# Designing a minibinder for bacterial mannose-1-phosphate guanylyltransferase 1

The target, mannose-1-phosphate guanylyltransferase 1: MESSQNGIYLEVGKRPWGEYYVLQDEEYFKLKKIVVNPGQRLSYQYHFKRQEFWTVVKGNAVVTLEGEEHLLGYGESIFIPREAKHRIENRSSETLEFVEVQTGSYFGEDDIVRIEDDYQRD

The starting binder: MSEEEELQKEYEEIYEELKEAVEEAKEELEEAGEEHPLYGELLDAYLLVKALRGLAKLAAKYRVVPVEVLKKMAEKGISFAERVKEKYAAQ

This is the structural model for those sequences.
């Protein structure tokens, strides 16, 4: 069974930039831990039906929010409103890990608009 | 009290703070009702502190998040809910 292979996580996935671990998946919120490999970054994107709250638990992040860069270290957080353009980036030689709290009415991939994606595969 | 017992108590205190914030946010959401102009913000605040409460329970059991980070997360989430509450109270 997939859940027994994941231990306490509901889902574990791989992406070109790193990995994600789903901790909880509820009707109106989702909790993930996101691991970003050295030198990698996620897509620059926005979404309509959810907001996100990000907190760094390891390493250092550069978060671009509506074109402005925010440096986040251990224990620091940033709020991503609905429709705000955002990207998180690991510019260091160490692993970045952060916890992502998603709240809203819908968490499907079809709500995401990707503006820039280093690993575009569509 | 052992170091592990002290650590467990810290996790549980954060959980209790979040539990209180959830109860307050839920009451305000129910009072406002779906047609209130701030309903969306009140719902966001409620869901955020509810999600953080769930995370705190997992952290207390499995140590998925260091306690000092969880504390900072809780403080930020509660502060967000308090700002929405203040905005709602000013109506």
């Amino acid at each position: 069974m997939e859940s027994s292979q994941n231990g306490i996580y509901l889902e574990v996935g791989k992406r070109p930039w790193g990995e994600y671990y789903v901790l909880q998946d509820e009707e109106y919120f989702k909790l993930k831990k996101i691991v970003v490999n050295p030198g990698q970054r996620l897509s620059y994107q926005y979404h309509f039906k959810r907001q996100e709250f990000w907190t760094v638990v390891k390493g250092n992040a550069v978060v671009t929010l509506e074109g402005e860069e925010h440096l986040l270290g251990y224990g620091e957080s940033i709020f991503i409103p609905r429709e705000a353009k955002h990207r998180i980036e690991n510019r260091s030689s160490e692993t970045l890990e952060f916890v992502e709290v998603q709240t809203g009415s819908y968490f499907g991939e079809d709500d995401i608009v990707r503006i820039e994606d280093d690993y575009q595969r569509d | 009290m052992s170091e592990e017992e002290e650590l467990q108590k810290e996790y549980e205190e954060i959980y209790e703070e979040l539990k209180e914030a959830v109860e307050e946010a839920k009451e305000e959401l129910e009072e406002a009702g779906e047609e209130h102009p701030l309903y969306g913000e009140l719902l966001d605040a409620y869901l955020l502190v509810k999600a953080l409460r769930g995370l705190a329970k997992l952290a207390a059991k499995y140590r998925v998040v260091p306690v000092e980070v969880l504390k900072k997360m809780a403080e930020k989430g509660i502060s967000f809910a308090e700002r929405v509450k203040e905005k709602y109270a000013a109506q």

Every structure and outcome below is a model's prediction, and none has been checked by experiment.

## Round 1: L48->I and F80->W

The L48->I, F80->W variant brings no predicted gain or loss in binding. The binder's L48, on helix 2, rests against the target's F53, while isoleucine only grazes target F79 and T103. On helix 3, tryptophan keeps the contact F80 makes with target F79. Both swaps preserve hydrophobic character, which may be why they are tolerated. The starting sequence remains the working design.

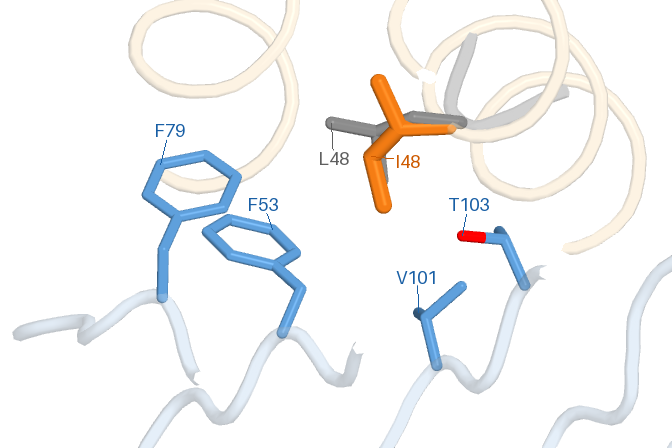
L48->I near target F53, F79, V101 and T103, with the old side chain in gray, the new one in orange and target residues in blue. Only one of the repeated predictions is pictured each time, with dashes for its possible hydrogen bonds; only those that persist from model to model count as bonds in the text.

## Round 2: A51->F and M73->T

Predicted affinity after A51->F and M73->T falls below that of the working design. The binder's A51 (helix 2) sits against target F29, and its M73 (helix 3) reaches target T55 and V99. The variant has no reliable modelled placement. Phenylalanine may be too bulky, or threonine too short, and neither is kept.

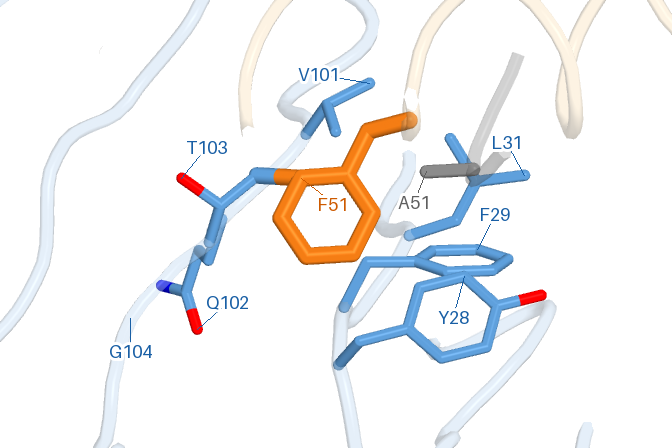
A51->F beside target Y28, F29, L31 and V101.

## Round 3: G54->A

For G54->A, the model's call is better binding. Glycine, on helix 2, only brushes the target's Q24, whereas alanine's methyl group meets the ring of target F29. Alanine also favors a helix more than glycine does, so the swap may both add hydrophobic contact and steady the backbone. A54 joins the working design.

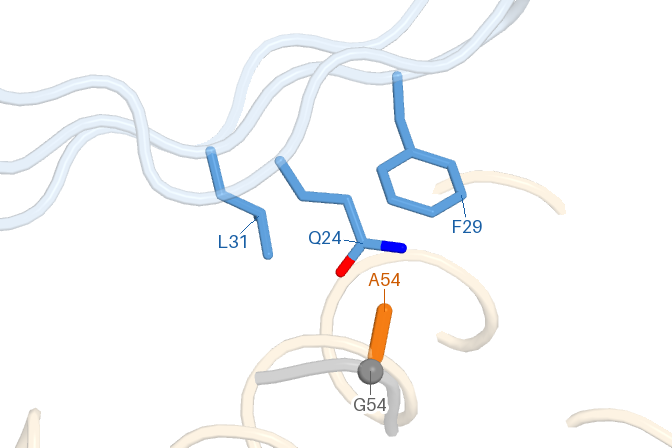
G54->A with target Q24, F29 and L31.

## Round 4: A51->M and L55->V

The A51->M, L55->V variant is predicted to bind far worse and is dropped. In the working design, A51 touches target F29 and L55, a helical turn away, touches target L31. The model cannot place the variant with confidence. Both swaps stay hydrophobic, so shape is the likelier problem, though either could be responsible.

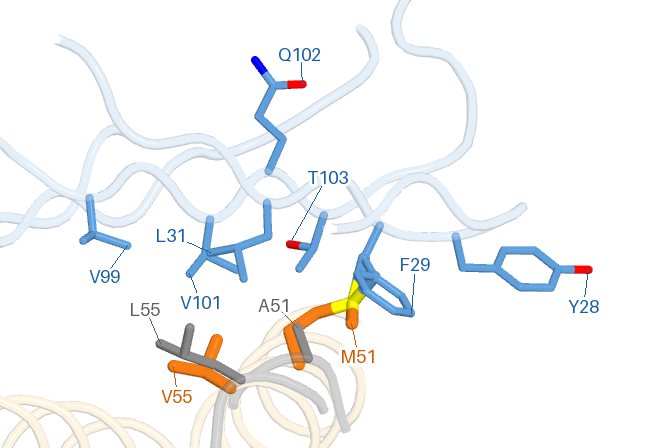
A51->M and L55->V among target F29, L31, V99 and V101.

## Round 5: V64->F and P66->S

Modelled affinity after V64->F and P66->S stands far above that of the working design. Both lie in the loop between helices 2 and 3. V64 touches target I8 and L23, while phenylalanine settles on L23. Proline only skims target Y74, but serine forms a hydrogen bond with it.

Elsewhere, the binder's E68 gives up its hydrogen bond and packing with Y74, its L55 gains target V99, and its K76 gains target S77. The new loop may seat both helices better, though the credit cannot be divided between the swaps. Both are carried forward.

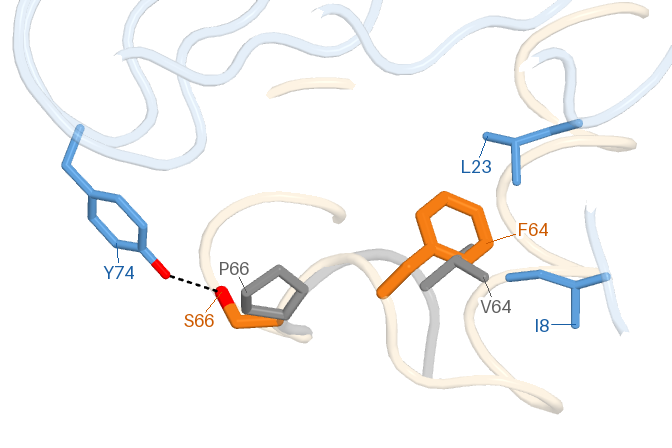
V64->F and P66->S with target I8, L23 and Y74.

## Round 6: F64->W

For F64->W, the prediction is far weaker binding. Tryptophan keeps the loop's contact with target L23, adds I8, Y9, K33 and V99, and hydrogen-bonds to Y9. Meanwhile the binder's L55 loses V99. The larger ring may be intruding on L55's packing, and a longer list of contacts need not mean a better fit. F64 stays.

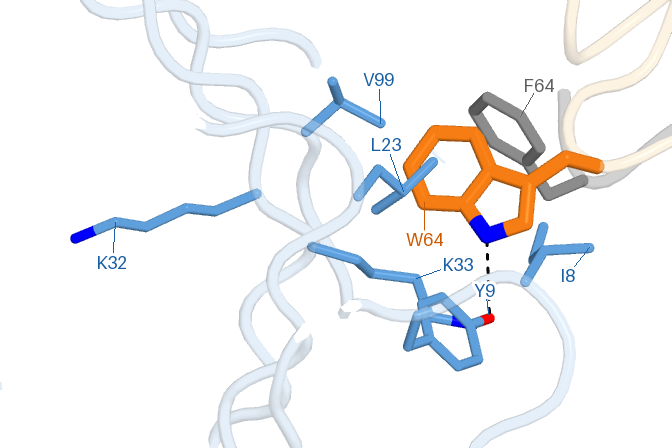
F64->W among target I8, Y9, L23, K33 and V99.

## Round 7: L55->F and R83->E

The L55->F, R83->E variant is expected to bind worse, so it is set aside. Phenylalanine retains leucine's contacts with target L31 and V99 and adds L23. The binder's L47 also picks up target G104, and its F64 picks up target Y9. Position 83, on helix 3, has no lasting target contact with either charge. These contacts do not explain the decline.

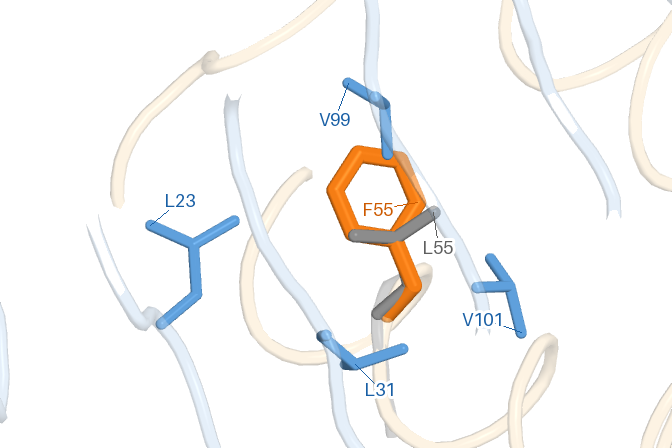
L55->F against target L23, L31, V99 and V101.

## Round 8: L48->F and V69->F

After L48->F and V69->F, computed affinity sits far below that of the working design. The binder's L48 lies against target F53 and F79, and its V69 (helix 3) against target Y74 and G75. No dependable arrangement emerges for the variant. Either new ring might hold the surfaces apart, and both are discarded.

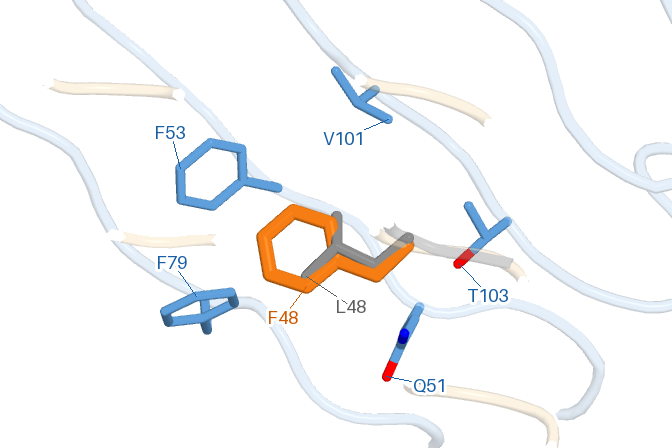
L48->F, with the variant laid onto the earlier design's pose, near target Q51, F53, F79 and T103.

## Round 9: L55->P and Y62->F

L55->P with Y62->F gets a predicted verdict of far worse. Proline still touches target L31 but loses V99, while position 62, on helix 2, keeps target I8. The binder's K50 gains target Y28, and its M73 loses target F53. Proline lacks the backbone NH that a helix needs, making it the likelier culprit, though the swaps are not separated. Neither is kept.

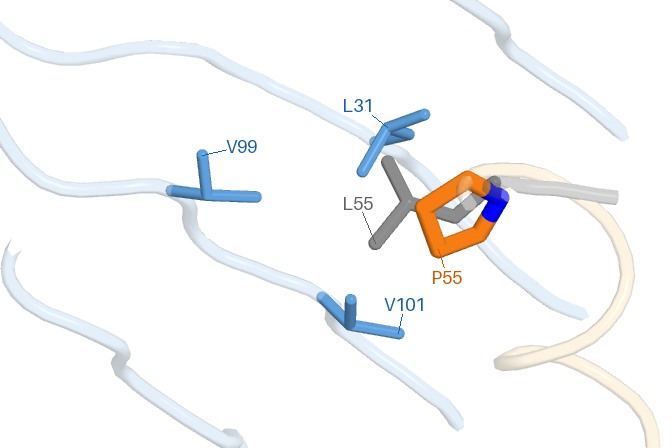
L55->P near target L31, V99 and V101.

## Round 10: L55->H

The L55->H variant is modelled as a far weaker binder and is rejected. Leucine's contacts with target L31 and V99 give way to an uncertain placement. Histidine is flat and polar, and these hydrocarbon side chains offer its nitrogens no hydrogen-bonding partner, which probably makes it a poor match.

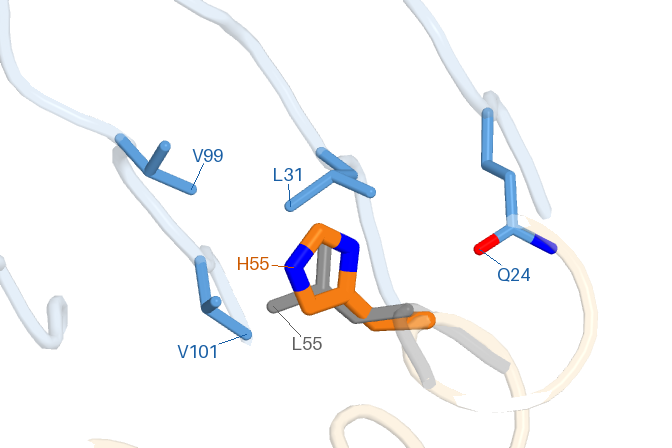
L55->H with target Q24, L31, V99 and V101.

## Round 11: Y62->N and K76->N

Expected affinity after Y62->N and K76->N is lower than the working design's. N62 still touches target I8. On helix 3, K76 lies along target F53 and S77, and asparagine keeps F53 while hydrogen-bonding to S77. The binder's L55, however, loses target V99. The new bond may not make up for the smaller nonpolar surface of the asparagines. Y62 and K76 remain.

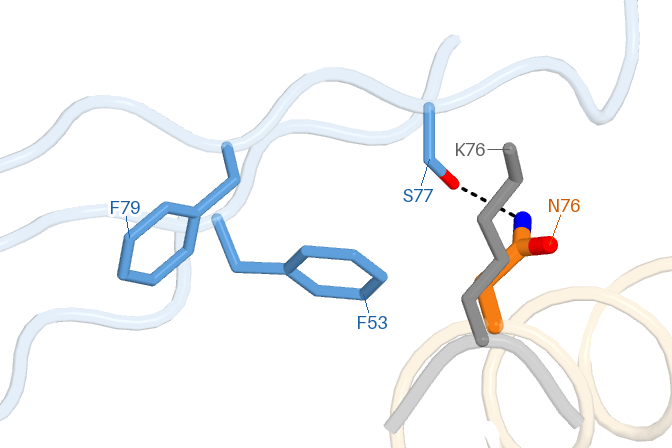
K76->N beside target F53, S77 and F79.

## Round 12: A51->N

For A51->N, the model calls binding far worse. Alanine fits against target F29, but with asparagine the binder has no trustworthy position on the target. This swap comes alone, so it shows that position 51 is sensitive in itself. The site probably lacks both room and polar partners for an amide. A51 stays.

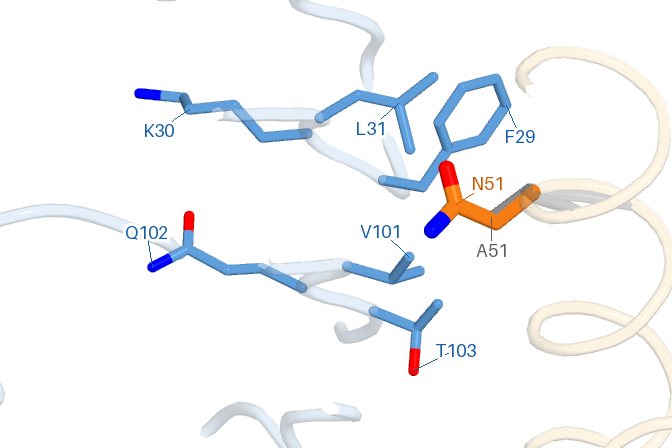
A51->N, with the variant laid onto the earlier design's pose, near target F29, L31, V101 and T103.

## Round 13: A51->L and L55->H

The A51->L, L55->H variant is dropped, with far poorer predicted binding. The model cannot settle on a complex, leaving A51's contact with target F29 and L55's with target L31 and V99 without clear replacements. Histidine alone gives a similar result, so this says little about leucine at 51, except that it offers no rescue.

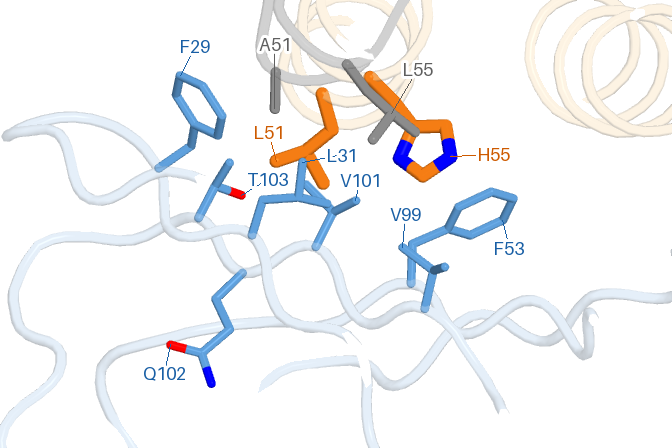
A51->L and L55->H among target F29, L31, F53 and V99.

## Round 14: L48->Q and L55->I

Predicted affinity after L48->Q and L55->I lands far beneath that of the working design, and the docking is uncertain. Glutamine brings a polar amide to where L48 meets the aromatic rings of target F53 and F79. Isoleucine branches closer to the backbone than leucine and may fit target L31 and V99 less well. Either could be the cause, and both leucines stay.

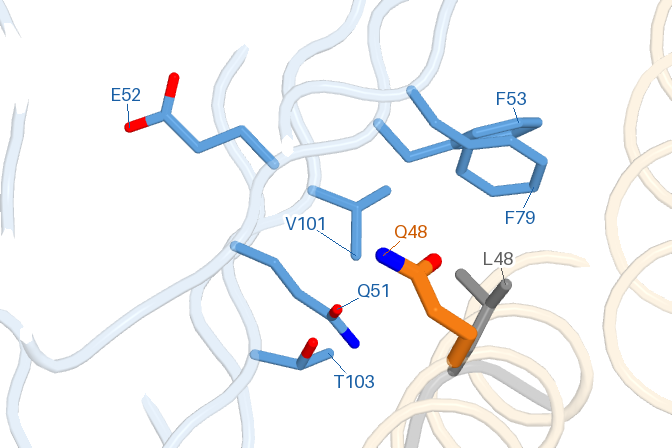
L48->Q near target Q51, F53, F79 and T103.

## Round 15: L58->H and M73->I

On L58->H with M73->I, the computed call is much weaker binding. The binder's L58 (helix 2) covers target L23, and its M73 now spans target F53 and T55. The variant finds no convincing fit. Histidine adds polarity at a hydrophobic contact and isoleucine lacks methionine's flexible reach, so both are suspects. Neither carries forward.

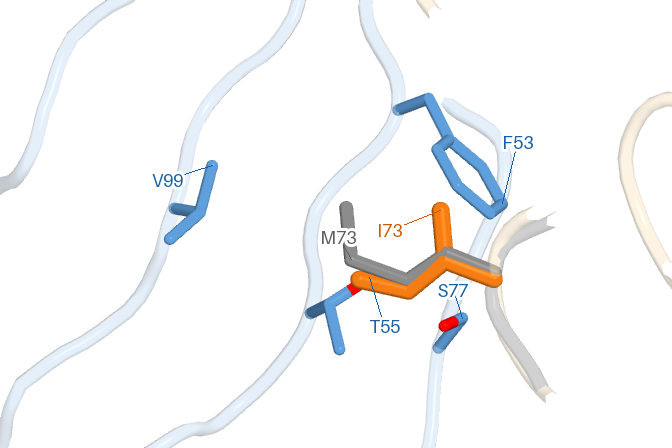
M73->I, with the variant laid onto the earlier design's pose, near target F53, T55, S77 and V99.

## Round 16: M73->R

The M73->R variant is predicted to bind far worse and is not kept. Methionine lies against target F53 and T55, whereas arginine leaves the binder's placement unresolved. Both side chains are long and flexible, but arginine ends in a bulky charged group that is probably costly to bury here.

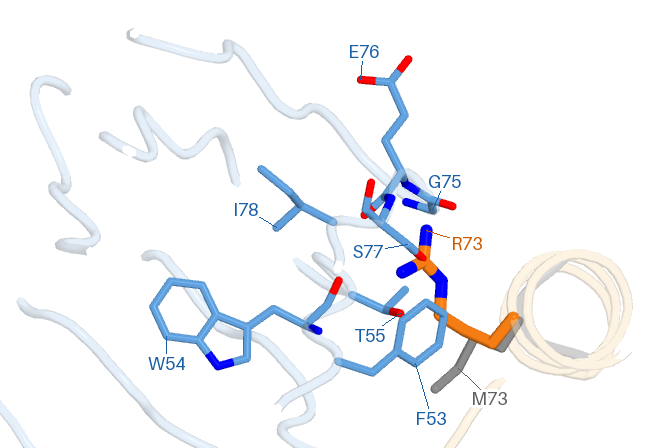
M73->R among target F53, T55, G75 and S77.

## Round 17: D44->N and A51->S

Modelled affinity after D44->N and A51->S falls far short of the working design's, with no secure docking. The binder's D44 (helix 2) touches target Q51 and forms a salt bridge with target R82, which neutral asparagine cannot make. Serine adds a hydroxyl where A51 meets target F29. The lost charge or the added polarity could explain the result, and both swaps are left behind.

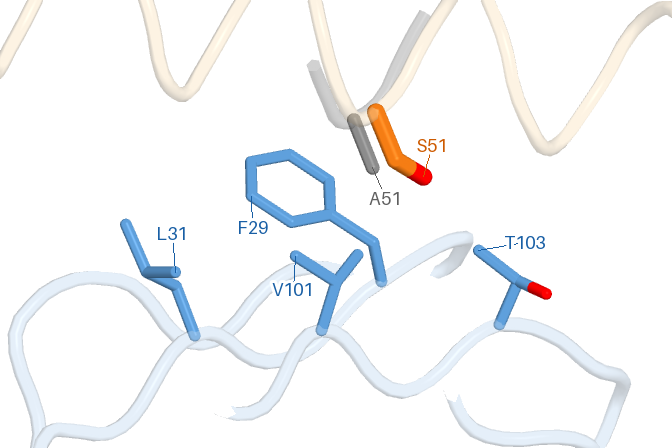
A51->S beside target F29, L31, V101 and T103.

## Round 18: K50->L

For K50->L, the forecast is far worse binding. In the working design this helix 2 lysine makes only glancing contact with target F29, while leucine leans fully against the ring. That looks like a sensible hydrophobic pairing, and the contacts do not account for the loss. K50 stays.

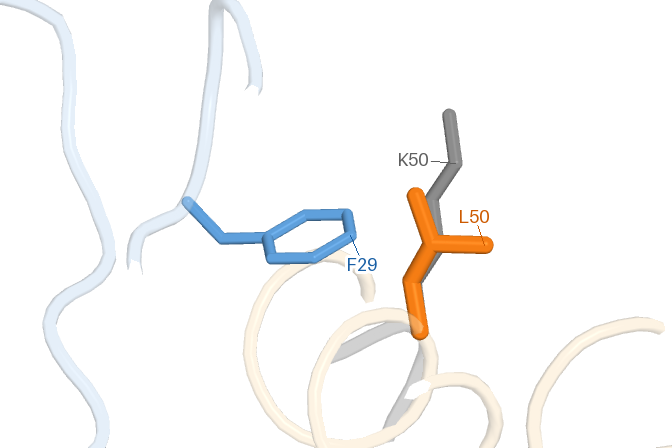
K50->L next to target F29.

## Round 19: L55->F

The L55->F variant is expected to bind far worse and is dropped. Leucine nestles against target L31 and V99, but with phenylalanine the model has no firm placement, perhaps because the ring is too broad. The same swap did dock, with a smaller loss, alongside R83->E. The contacts do not explain that difference, but neither version matches leucine.

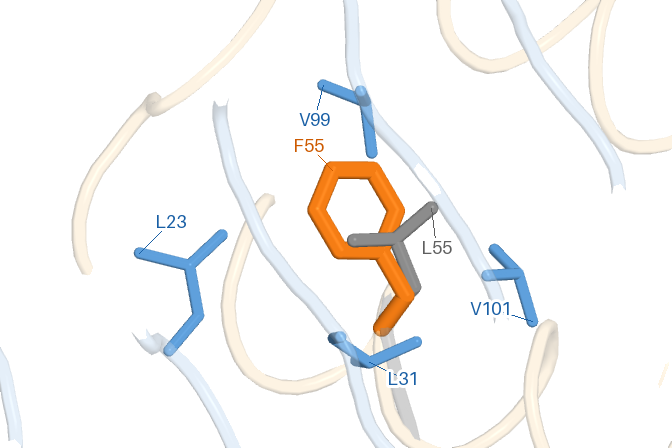
L55->F with target L23, L31, V99 and V101.

## The resulting design

The best design overall comes from round 5 and carries G54->A, V64->F and P66->S. It is predicted to bind far better than the start, with a confidently modelled interface.

Its sequence: MSEEEELQKEYEEIYEELKEAVEEAKEELEEAGEEHPLYGELLDAYLLVKALRALAKLAAKYRFVSVEVLKKMAEKGISFAERVKEKYAAQ

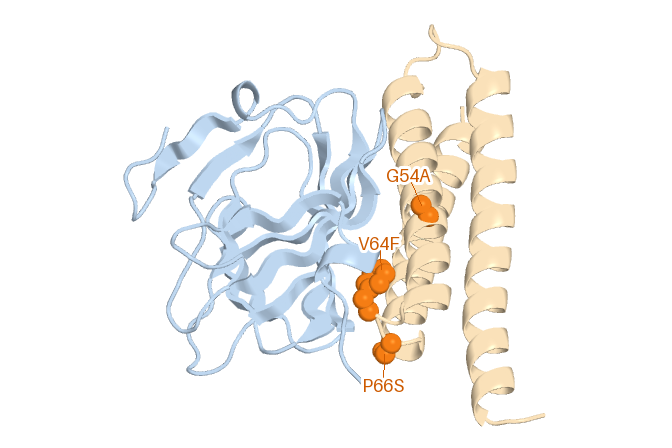
The whole final complex, with the target in pale blue, the binder in pale orange and side chains that differ from the start as orange spheres.

## What this target wants from a binder

The predictions favor a closely fitted hydrophobic face on helix 2, laid across the target's strands. Binder positions 51 and 54 suit alanine against target F29, and 55 suits leucine against target L31 and V99. Every variant that changes 51 or 55 fares worse, though many carry a second swap. The binder's L47, L48, L52, L58 and Y62 extend this face over target Y28, T103, F53, F79, L23 and I8. Isoleucine appears tolerable at 48.

In the loop, the favored pair is phenylalanine at 64, against target L23, and serine at 66, hydrogen-bonded to target Y74. On helix 3, the best design keeps a compact V69 against target Y74 and G75, a flexible, uncharged M73 against F53 and T55, and a long K76 along F53 and S77. It also retains the salt bridge from binder D44 to target R82, although that is never tested alone.

The predictions argue against polar or charged groups at 51, 55 and 73, proline within helix 2, and leucine at 50. They also discourage larger rings, such as phenylalanine at 55 or tryptophan at 64, even when these touch more of the target.